Editing a minibinder against ribosomal silencing factor RsfS

The target was RsfS from Synergistales, a ribosomal silencing factor of the kind that keeps bacterial ribosomal subunits apart. The sequence used may represent a single domain.

Target sequence: MRTSKSADFSKIVDILSDRHGGKIAVISLAGQSTIADHFVLVTAKSDIHMRTLKDYVTDYLEEQEISYSVEGENSRLWILIDAKDVVVNIFSRKGREFYRLESIWADAPIEYFGGEESEEGADI

Starting binder, 92 residues: MEEDVEEILLEFFEEIAEFVKEGFKRMAIILYRLVKQYYEEFLEDNDEFKELMSYVDDVIDALKGDKPEYRVFLRKFKKHLRKVRRRRRRRR

Computed backbone of the complex, before any changes:
């Protein structure tokens, strides 16, 4: 029996992707317990989109009865959702470029979702 | 190049101070790790940034230890950061 009510980062990625979050990345921190097991990054297109992504993620966490807290909820650059084992970071485009959190863990495995530098859009 | 990194780090130092003040502990610690990495890679020989790192190290160590002294360290850090930024504005 597992006692932890861990957030499923794959589900969070699916939620973010379904709601058109851009440049989704997951950093696997391999038991670096100071911060999290997984660091999820996503870029939103607007302030409203940032809040929409936050709300969908927190709704999922609430449905799963997973404890979480939010930092920077009024920011136009960076909203952080702390679900203990998984930390979700929602950036504006400007915030993503300014903070560049991917660079902190150059040695950690990073997986990208939803196409990072695709040409725009719906074409093949 | 070095100037761009220096200005970015100064902005990050300001943000760390604000996150600590707002109680955004996670954001402060994350940004501190980023700053430390940039400092170690690009600015280890810079006495001004070495001093700034020493001040922010004290803030973060106290914050991680839930020590109320973090507020004293935060004030010292902010004072020194303003001094550095004022000095640099004069240099353009």
């Amino acid at each position: 029996m597992r006692t932890s009510k861990s957030a499923d980062f794959s589900k969070i990625v699916d939620i973010l992707s379904d709601r058109h979050g851009g440049k989704i990345a997951v950093i696997s921190l391999a038991g670096q317990s100071t911060i999290a097991d997984h660091f999820v990054l996503v870029t939103a297109k607007s302030d409203i989109h940032m809040r929409t992504l936050k709300d969908y993620v927190t709704d999922y966490l609430e449905e799963q009865e997973i404890s979480y807290s939010v930092e920077g909820e009024n920011s136009r650059l960076w909203i952080l959702i702390d679900a203990k084992d998984v930390v979700v970071n929602i950036f504006s485009r400007k915030g993503r470029e300014f903070y560049r959190l991917e660079s902190i863990w150059a040695d950690a495995p990073i997986e990208y979702f939803g196409g990072e530098e695709s040409e725009e859009g719906a074409d093949i | 190049m070095e100037e761009d990194v220096e200005e970015i780090l100064l902005e990050f130092f300001e943000e760390i101070a604000e996150f600590v003040k707002e109680g955004f502990k996670r954001m402060a610690i994350i940004l501190y790790r980023l700053v430390k990495q940039y400092y170690e890679e690009f600015l280890e020989d810079n006495d001004e940034f070495k001093e700034l790192m020493s001040y922010v190290d004290d803030v973060i160590d106290a914050l991680k230890g839930d020590k109320p002294e973090y507020r004293v360290f935060l004030r010292k850090f902010k004072k020194h950061l303003r001094k550095v930024r004022r000095r640099r504005r004069r240099r353009r």

The target's site spanned strands carrying Phe39, Glu71, Trp78, Leu80 and Asp82, helical residues including Phe98, Tyr99, Leu101 and Ile104, and nearby loops. The binder met it with two helices and their connecting loop. All structures were computed, and so was every verdict on whether binding rose, fell or held. Each round edited the best binder so far, called the reference.

1. Together, p.Arg26Asp, p.Met27Glu and p.Ile30Trp made the binder far less likely to bind, by the model. In helix 2, Arg26 had formed a salt bridge with target Asp82, Met27 had touched Glu71, Trp78 and Leu80, and Ile30 had sat against Phe39, Trp78 and Leu101. The variant had no reliable pose, so charge repulsion and crowding were only possible explanations. The starting design remained the reference.

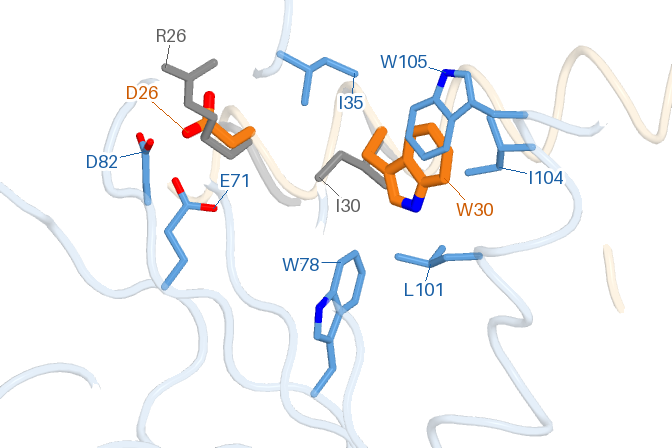
Edits p.Ile30Trp and p.Arg26Asp overlaid on the earlier pose near target Glu71, Trp78 and Asp82, with old side chains gray, new ones orange and target residues blue. These views use one predicted model apiece and draw its polar contacts as dashes; the description keeps to bonds found in a majority of the models.

2. The pair p.Phe12Tyr and p.Leu34Val was predicted to be beneficial and became the reference. In helix 1, Tyr12 preserved the ring's contacts with target Phe98 and Tyr99 while adding a hydrogen bond to the Phe98 backbone. In helix 2, the smaller Val34 still reached Ile104. The added bond was a plausible contributor, though neither edit was tested alone.

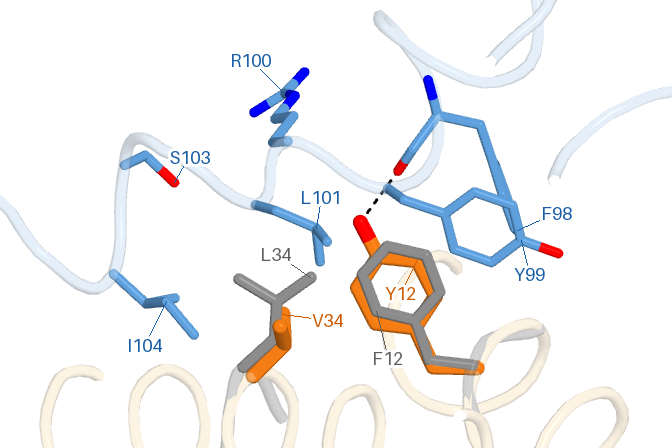
Edits p.Leu34Val and p.Phe12Tyr near target Phe98, Tyr99 and Ile104.

3. Combining p.Lys25Pro with p.Met27Ile was expected to reduce affinity, and both were dropped. Proline has no amide hydrogen, and the backbone hydrogen bond from position 25 to target Glu71 disappeared. Ile27 kept most of methionine's contacts except Gly72, though its branched shape may have fitted less well.

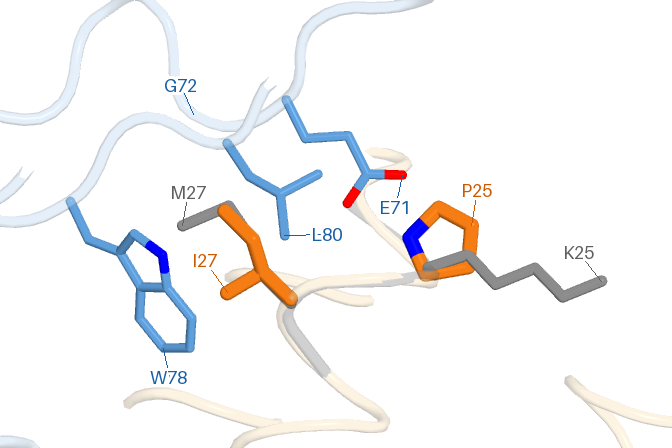
Edits p.Met27Ile and p.Lys25Pro near target Glu71, Gly72 and Trp78.

4. With p.Arg33Glu and p.Val34Phe, the binder was less likely to bind, by the model, so the reference stood. Arg33 had rested on target Ile104, which Glu33 only grazed, perhaps because it was shorter. Phe34 found no partner beyond Ile104. Binder Gln37 gained a hydrogen bond to that residue's backbone, but Glu11 lost target Phe98.

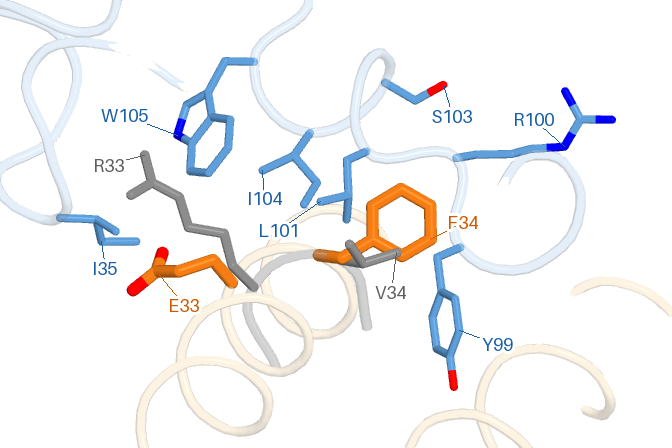
Edits p.Val34Phe and p.Arg33Glu near target Ile35, Ile104 and Trp105.

5. The edits p.Glu15Asp, p.Phe24Tyr and p.Arg26Leu were expected to enhance affinity and were carried forward. Leu26 gave up the salt bridge to target Asp82 and a hydrogen bond to Ile35, but reached Val87 while still touching Ile35 and Leu80. These nonpolar neighbors plausibly suited leucine. Asp15 kept the hydrogen bond to Tyr99 without touching Phe98, and Tyr24, in the loop, stayed on Glu71 and Gly72. No edit could be credited individually.

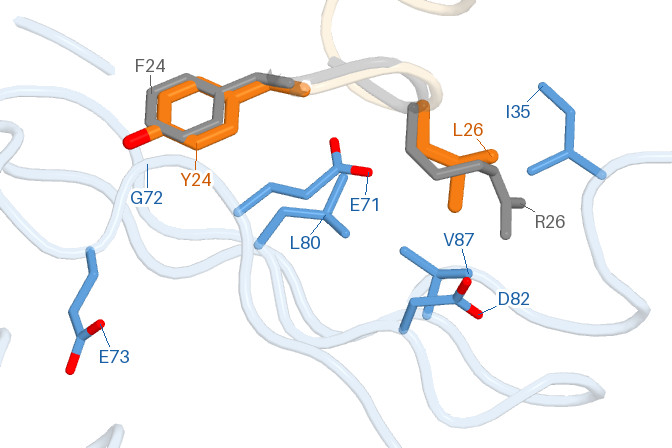
Edits p.Arg26Leu and p.Phe24Tyr near target Glu71, Asp82 and Val87.

6. The set p.Met27Leu, p.Ile29Leu and p.Tyr38Met was predicted to be neutral and was not adopted. Leu27 lost target Gly72 but maintained the nonpolar contact with Trp78 and Leu80. Positions 29 and 38 had only brushed Ile35 and Arg100, so they probably had little to lose.

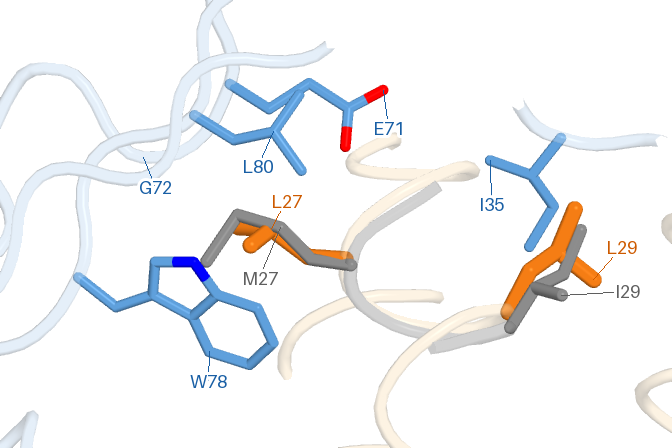
Edits p.Met27Leu and p.Ile29Leu near target Ile35, Trp78 and Leu80.

7. Three helix 1 edits, p.Glu11Gly, p.Asp15Gln and p.Phe19Val, were predicted to be deleterious and were discarded. Gln15 retained the bond to target Tyr99 and added contact with Phe98. However, Gly11 scarcely reached Phe98, and Val19 lost phenylalanine's contact with Trp78. The lost aromatic packing may have mattered, as may glycine's tendency to loosen helices.

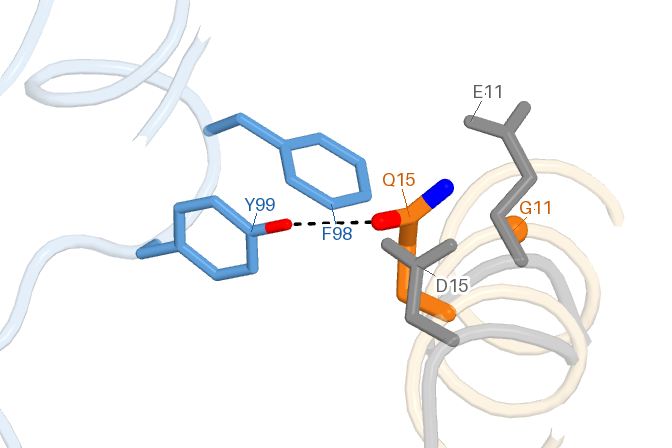
Edits p.Asp15Gln and p.Glu11Gly near target Phe98 and Tyr99.

8. For p.Glu11Tyr, p.Asp15Glu and p.Tyr24Lys, the expectation was reduced affinity, leaving the reference unchanged. All three positions kept their target partners, although binder Tyr12 slipped off Tyr99. The contacts explained little, but flexible Lys24 may have covered Glu71 and Gly72 less well than a flat ring.

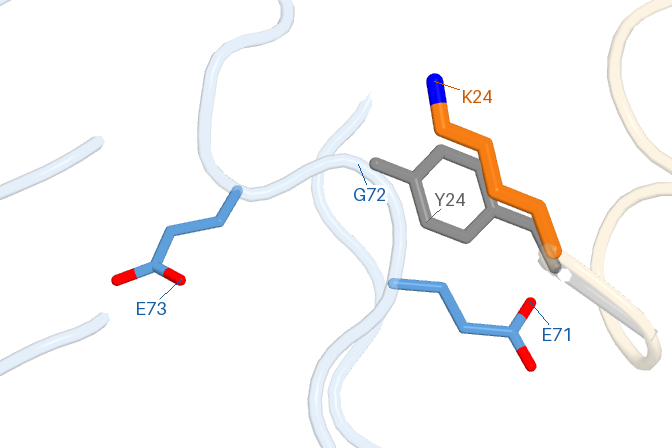
Edit p.Tyr24Lys near target Glu71, Gly72 and Glu73.

9. A variant carrying p.Asp15Thr, p.Leu31Ala and p.Val34Leu was less likely to bind, by the model, and was set aside. Thr15 touched target Tyr99 without the former hydrogen bond, while Ala31 and Tyr12 lost that ring. Binder Leu34 and Phe19 picked it up, apparently without compensating.

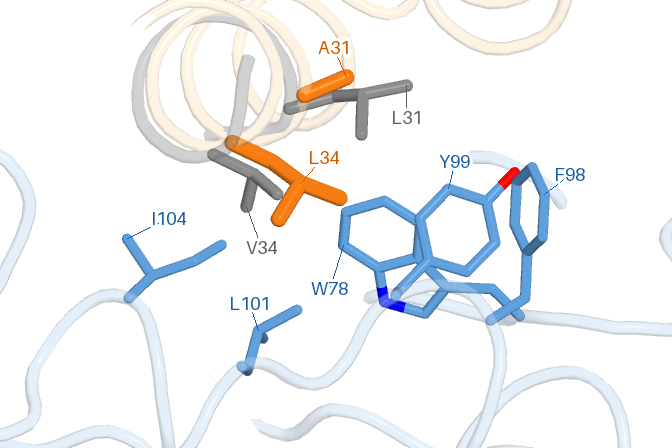
Edits p.Val34Leu and p.Leu31Ala near target Tyr99 and Ile104.

10. The combination of p.Lys25Pro and p.Ile30Leu was expected to leave affinity about the same, and the reference stayed. Pro25 lay against target Glu71 without hydrogen bonding to it. Leu30 kept Phe39, Trp78 and Leu101 and added Trp105, which binder Arg33 relinquished. Proline's tolerance here suggested that Ile27 had contributed to the loss in round 3, though the backgrounds differed.

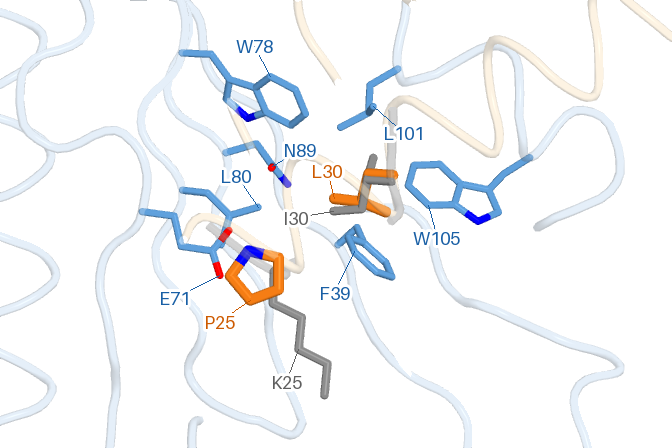
Edits p.Ile30Leu and p.Lys25Pro near target Phe39, Glu71 and Trp105.

11. Introducing p.Lys25Glu, p.Met27Arg and p.Leu31Tyr was predicted to be strongly deleterious, and none was kept. Glu25 lost the backbone bond to target Glu71, an acid that may have repelled it. Arg27 gained a hydrogen bond to the Trp78 backbone, and Tyr31 reached Trp78 as well as Tyr99. Placing a charge against Trp78 and Leu80 plausibly cost more than these contacts repaid.

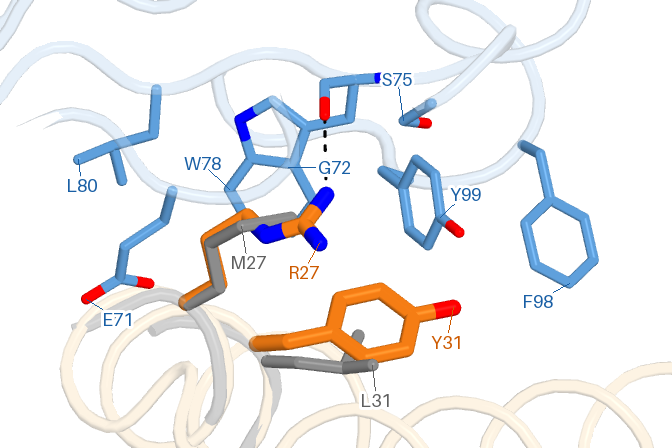
Edits p.Met27Arg and p.Leu31Tyr near target Trp78, Leu80 and Tyr99.

12. Jointly, p.Leu26Asp, p.Val34Met and p.Tyr38Gln were predicted to be neutral, so the reference held. Asp26 lost target Ile35 and Val87 and sat near the like charges of Glu71 and Asp82, while Met34 stayed on Ile104. New hydrogen bonds from binder Gln38 and Gln37 to the backbones of Ser103 and Ile104 may have offset a penalty. Asp26 alone therefore seemed unlikely to explain round 1.

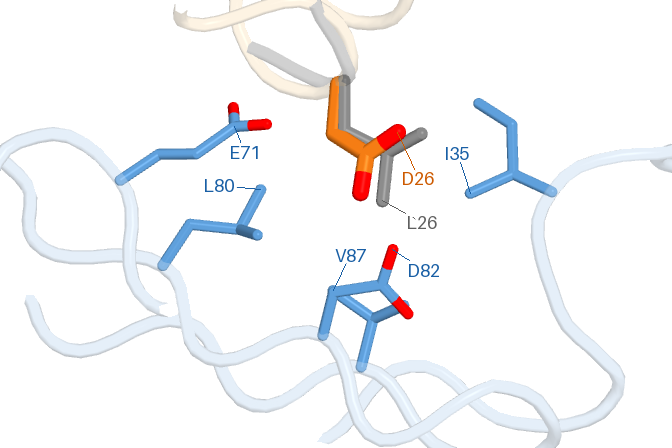
Edit p.Leu26Asp near target Glu71, Leu80 and Asp82.

13. After p.Phe19Leu and p.Tyr24Arg, the binder was much less likely to bind, by the model, and both were rejected. Leu19 no longer held target Trp78, Arg24 kept Glu71 but lost Gly72, and binder Lys25 lost its backbone bond to Glu71. Alongside rounds 7 and 8, this suggested that rings suited both positions.

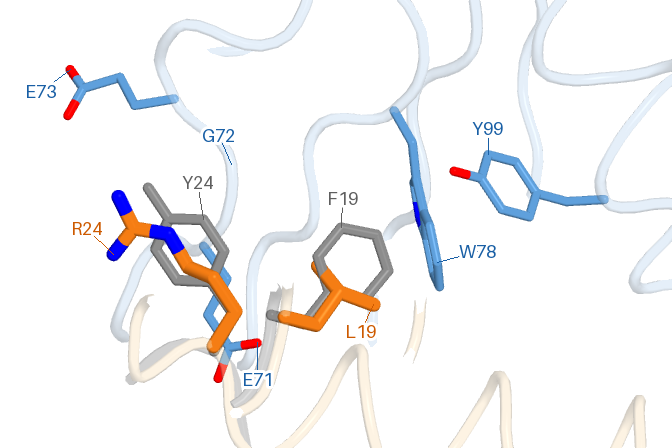
Edits p.Tyr24Arg and p.Phe19Leu near target Glu71, Gly72 and Trp78.

14. With p.Ile30Leu and p.Gln37Ala, little change in affinity was expected, and the reference was retained. Leu30 again kept isoleucine's partners and took over target Trp105 from binder Arg33. Ala37 gave up Ile104, suggesting that this outer contact was dispensable.

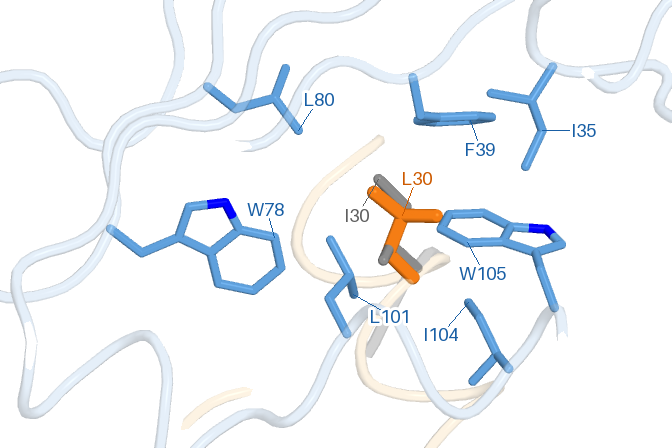
Edit p.Ile30Leu near target Phe39, Leu101 and Trp105.

15. The trio p.Leu26Asn, p.Met27Ile and p.Leu31Asp was expected to reduce affinity sharply and went no further. Asn26 hydrogen bonded to target Glu71 and Asp82 but lost Ile35 and Val87, and Ile27 again lost Gly72. Asp31 set a charge against the Tyr99 ring where leucine had been, probably a costly exchange. Binder Phe19 also lost Trp78, and Lys25 its bond to Glu71.

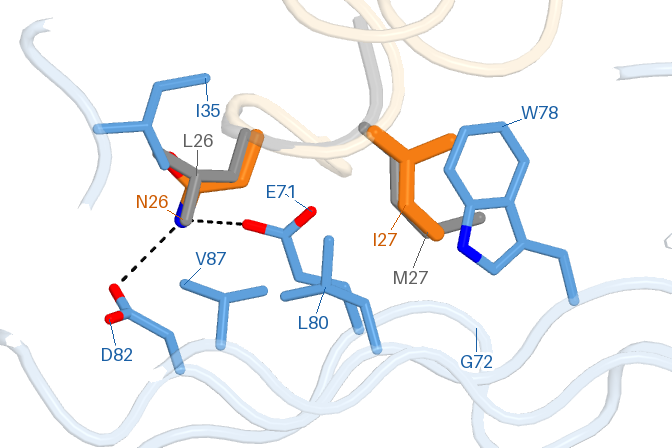
Edits p.Leu26Asn and p.Met27Ile near target Glu71, Leu80 and Asp82.

16. Making p.Asp15Tyr, p.Arg33Ile and p.Val34Tyr was predicted to be deleterious, so the reference remained. Tyr15 traded the hydrogen bond to target Tyr99 for contact with Phe98. Ile33 kept Ile104 but lost Trp105 and arginine's bond to the target Gln32 backbone. Tyr34 additionally reached Arg100, yet the extra bulk apparently did not replace those polar links.

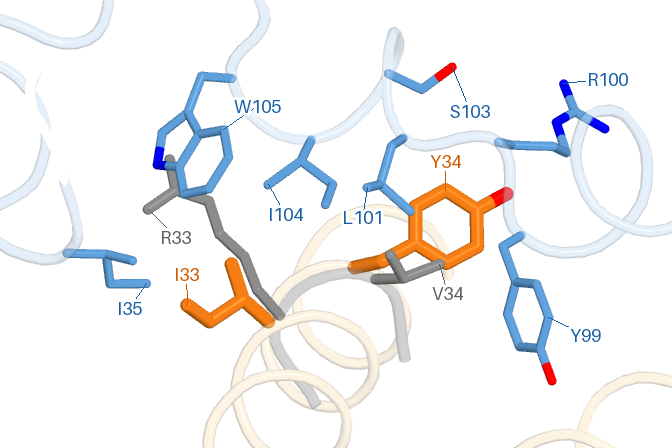
Edits p.Val34Tyr and p.Arg33Ile near target Arg100, Ile104 and Trp105.

17. Two conservative edits, p.Ile30Val and p.Leu31Ile, were expected to reduce affinity and were not kept. Val30 touched the same target residues as before, and Ile31 added Trp78 to Tyr99, so the contacts gave no clear reason. Valine may have underfilled its pocket, or isoleucine's branching may have fitted poorly.

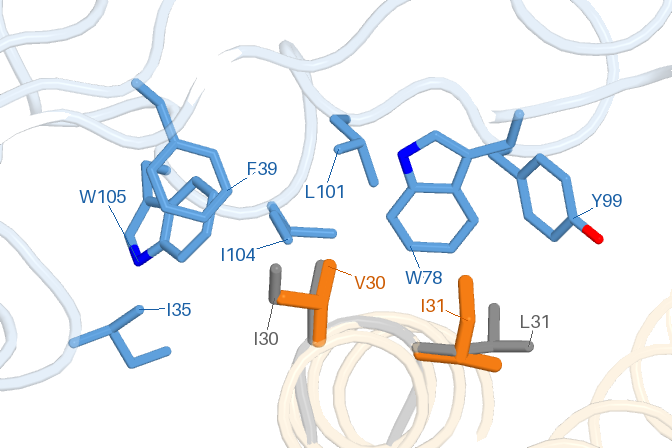
Edits p.Ile30Val and p.Leu31Ile near target Phe39, Trp78 and Tyr99.

18. With p.Tyr12Met, p.Lys25Gln and p.Gln37Glu, the binder was about as likely to bind, by the model, and the reference was unchanged. Gln25 and Glu37 preserved their contacts with target Glu71 and Ile104. Met12 still touched Phe98 but lost both Tyr99 and the hydrogen bond, casting doubt on that bond's importance in round 2.

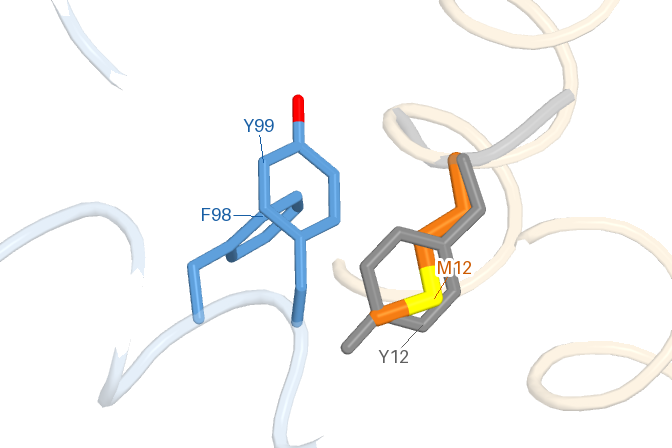
Edit p.Tyr12Met near target Phe98 and Tyr99.

19. The pair p.Glu11Ala and p.Gln37Thr was predicted to be neutral and was not adopted. Ala11 still reached target Phe98, so the acid seemed unnecessary. Thr37 only skimmed Ile104, consistent with the tolerance seen in round 14.

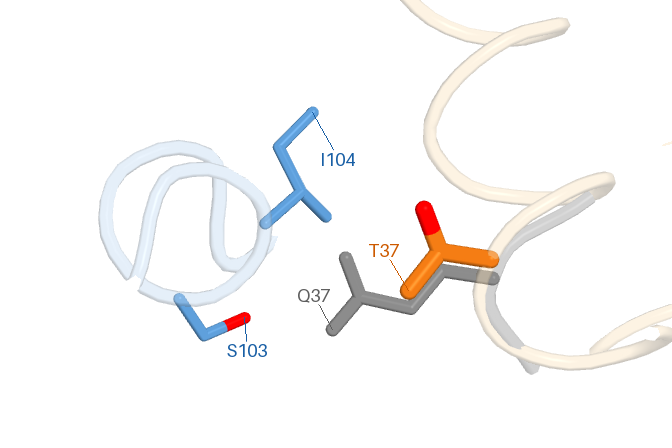
Edit p.Gln37Thr near target Ser103 and Ile104.

The best design overall was the round 5 reference, carrying p.Phe12Tyr, p.Glu15Asp, p.Phe24Tyr, p.Arg26Leu and p.Leu34Val. By the model, it was far more likely to bind than the starting design, and its interface was predicted with confidence.

Final binder: MEEDVEEILLEYFEDIAEFVKEGYKLMAIILYRVVKQYYEEFLEDNDEFKELMSYVDDVIDALKGDKPEYRVFLRKFKKHLRKVRRRRRRRR

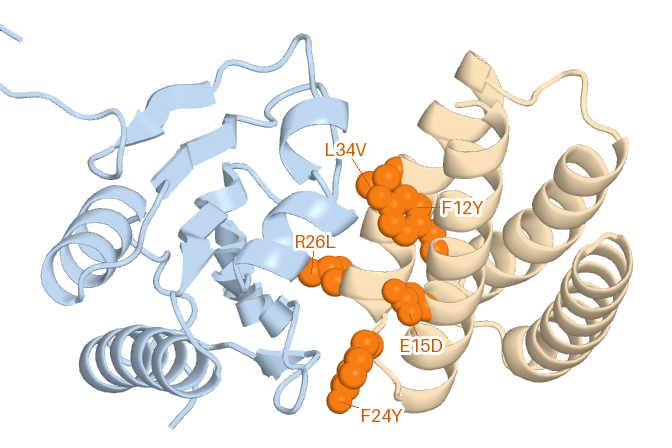
The final complex, with the target pale blue, the binder pale orange and side chains differing from the start as orange spheres.

Because edits came in groups, the preferences at single positions were inferences. The predictions favored a nonpolar binder core: methionine or leucine at 27 against target Trp78 and Leu80, isoleucine or leucine at 30 against Phe39 and Leu101, and leucine at 31 against Tyr99. Around it, they favored aromatic rings at binder 19 and 24, covering target Trp78 and Glu71 with Gly72, and backbone hydrogen bonds from the start of helix 2 to Glu71.

The best design also used Asp15 to hydrogen bond with target Tyr99, Arg33 to reach Ile104 and Trp105, and Val34 against Ile104. Tyr12 and Leu26 belonged to it too, although both could be replaced in some combinations, as could binder residues 11, 25, 29, 37 and 38. The predictions disfavored variants with a charge at 27 or 31, isoleucine at 27, a large ring at 30, 31 or 34, or no ring at 19 or 24.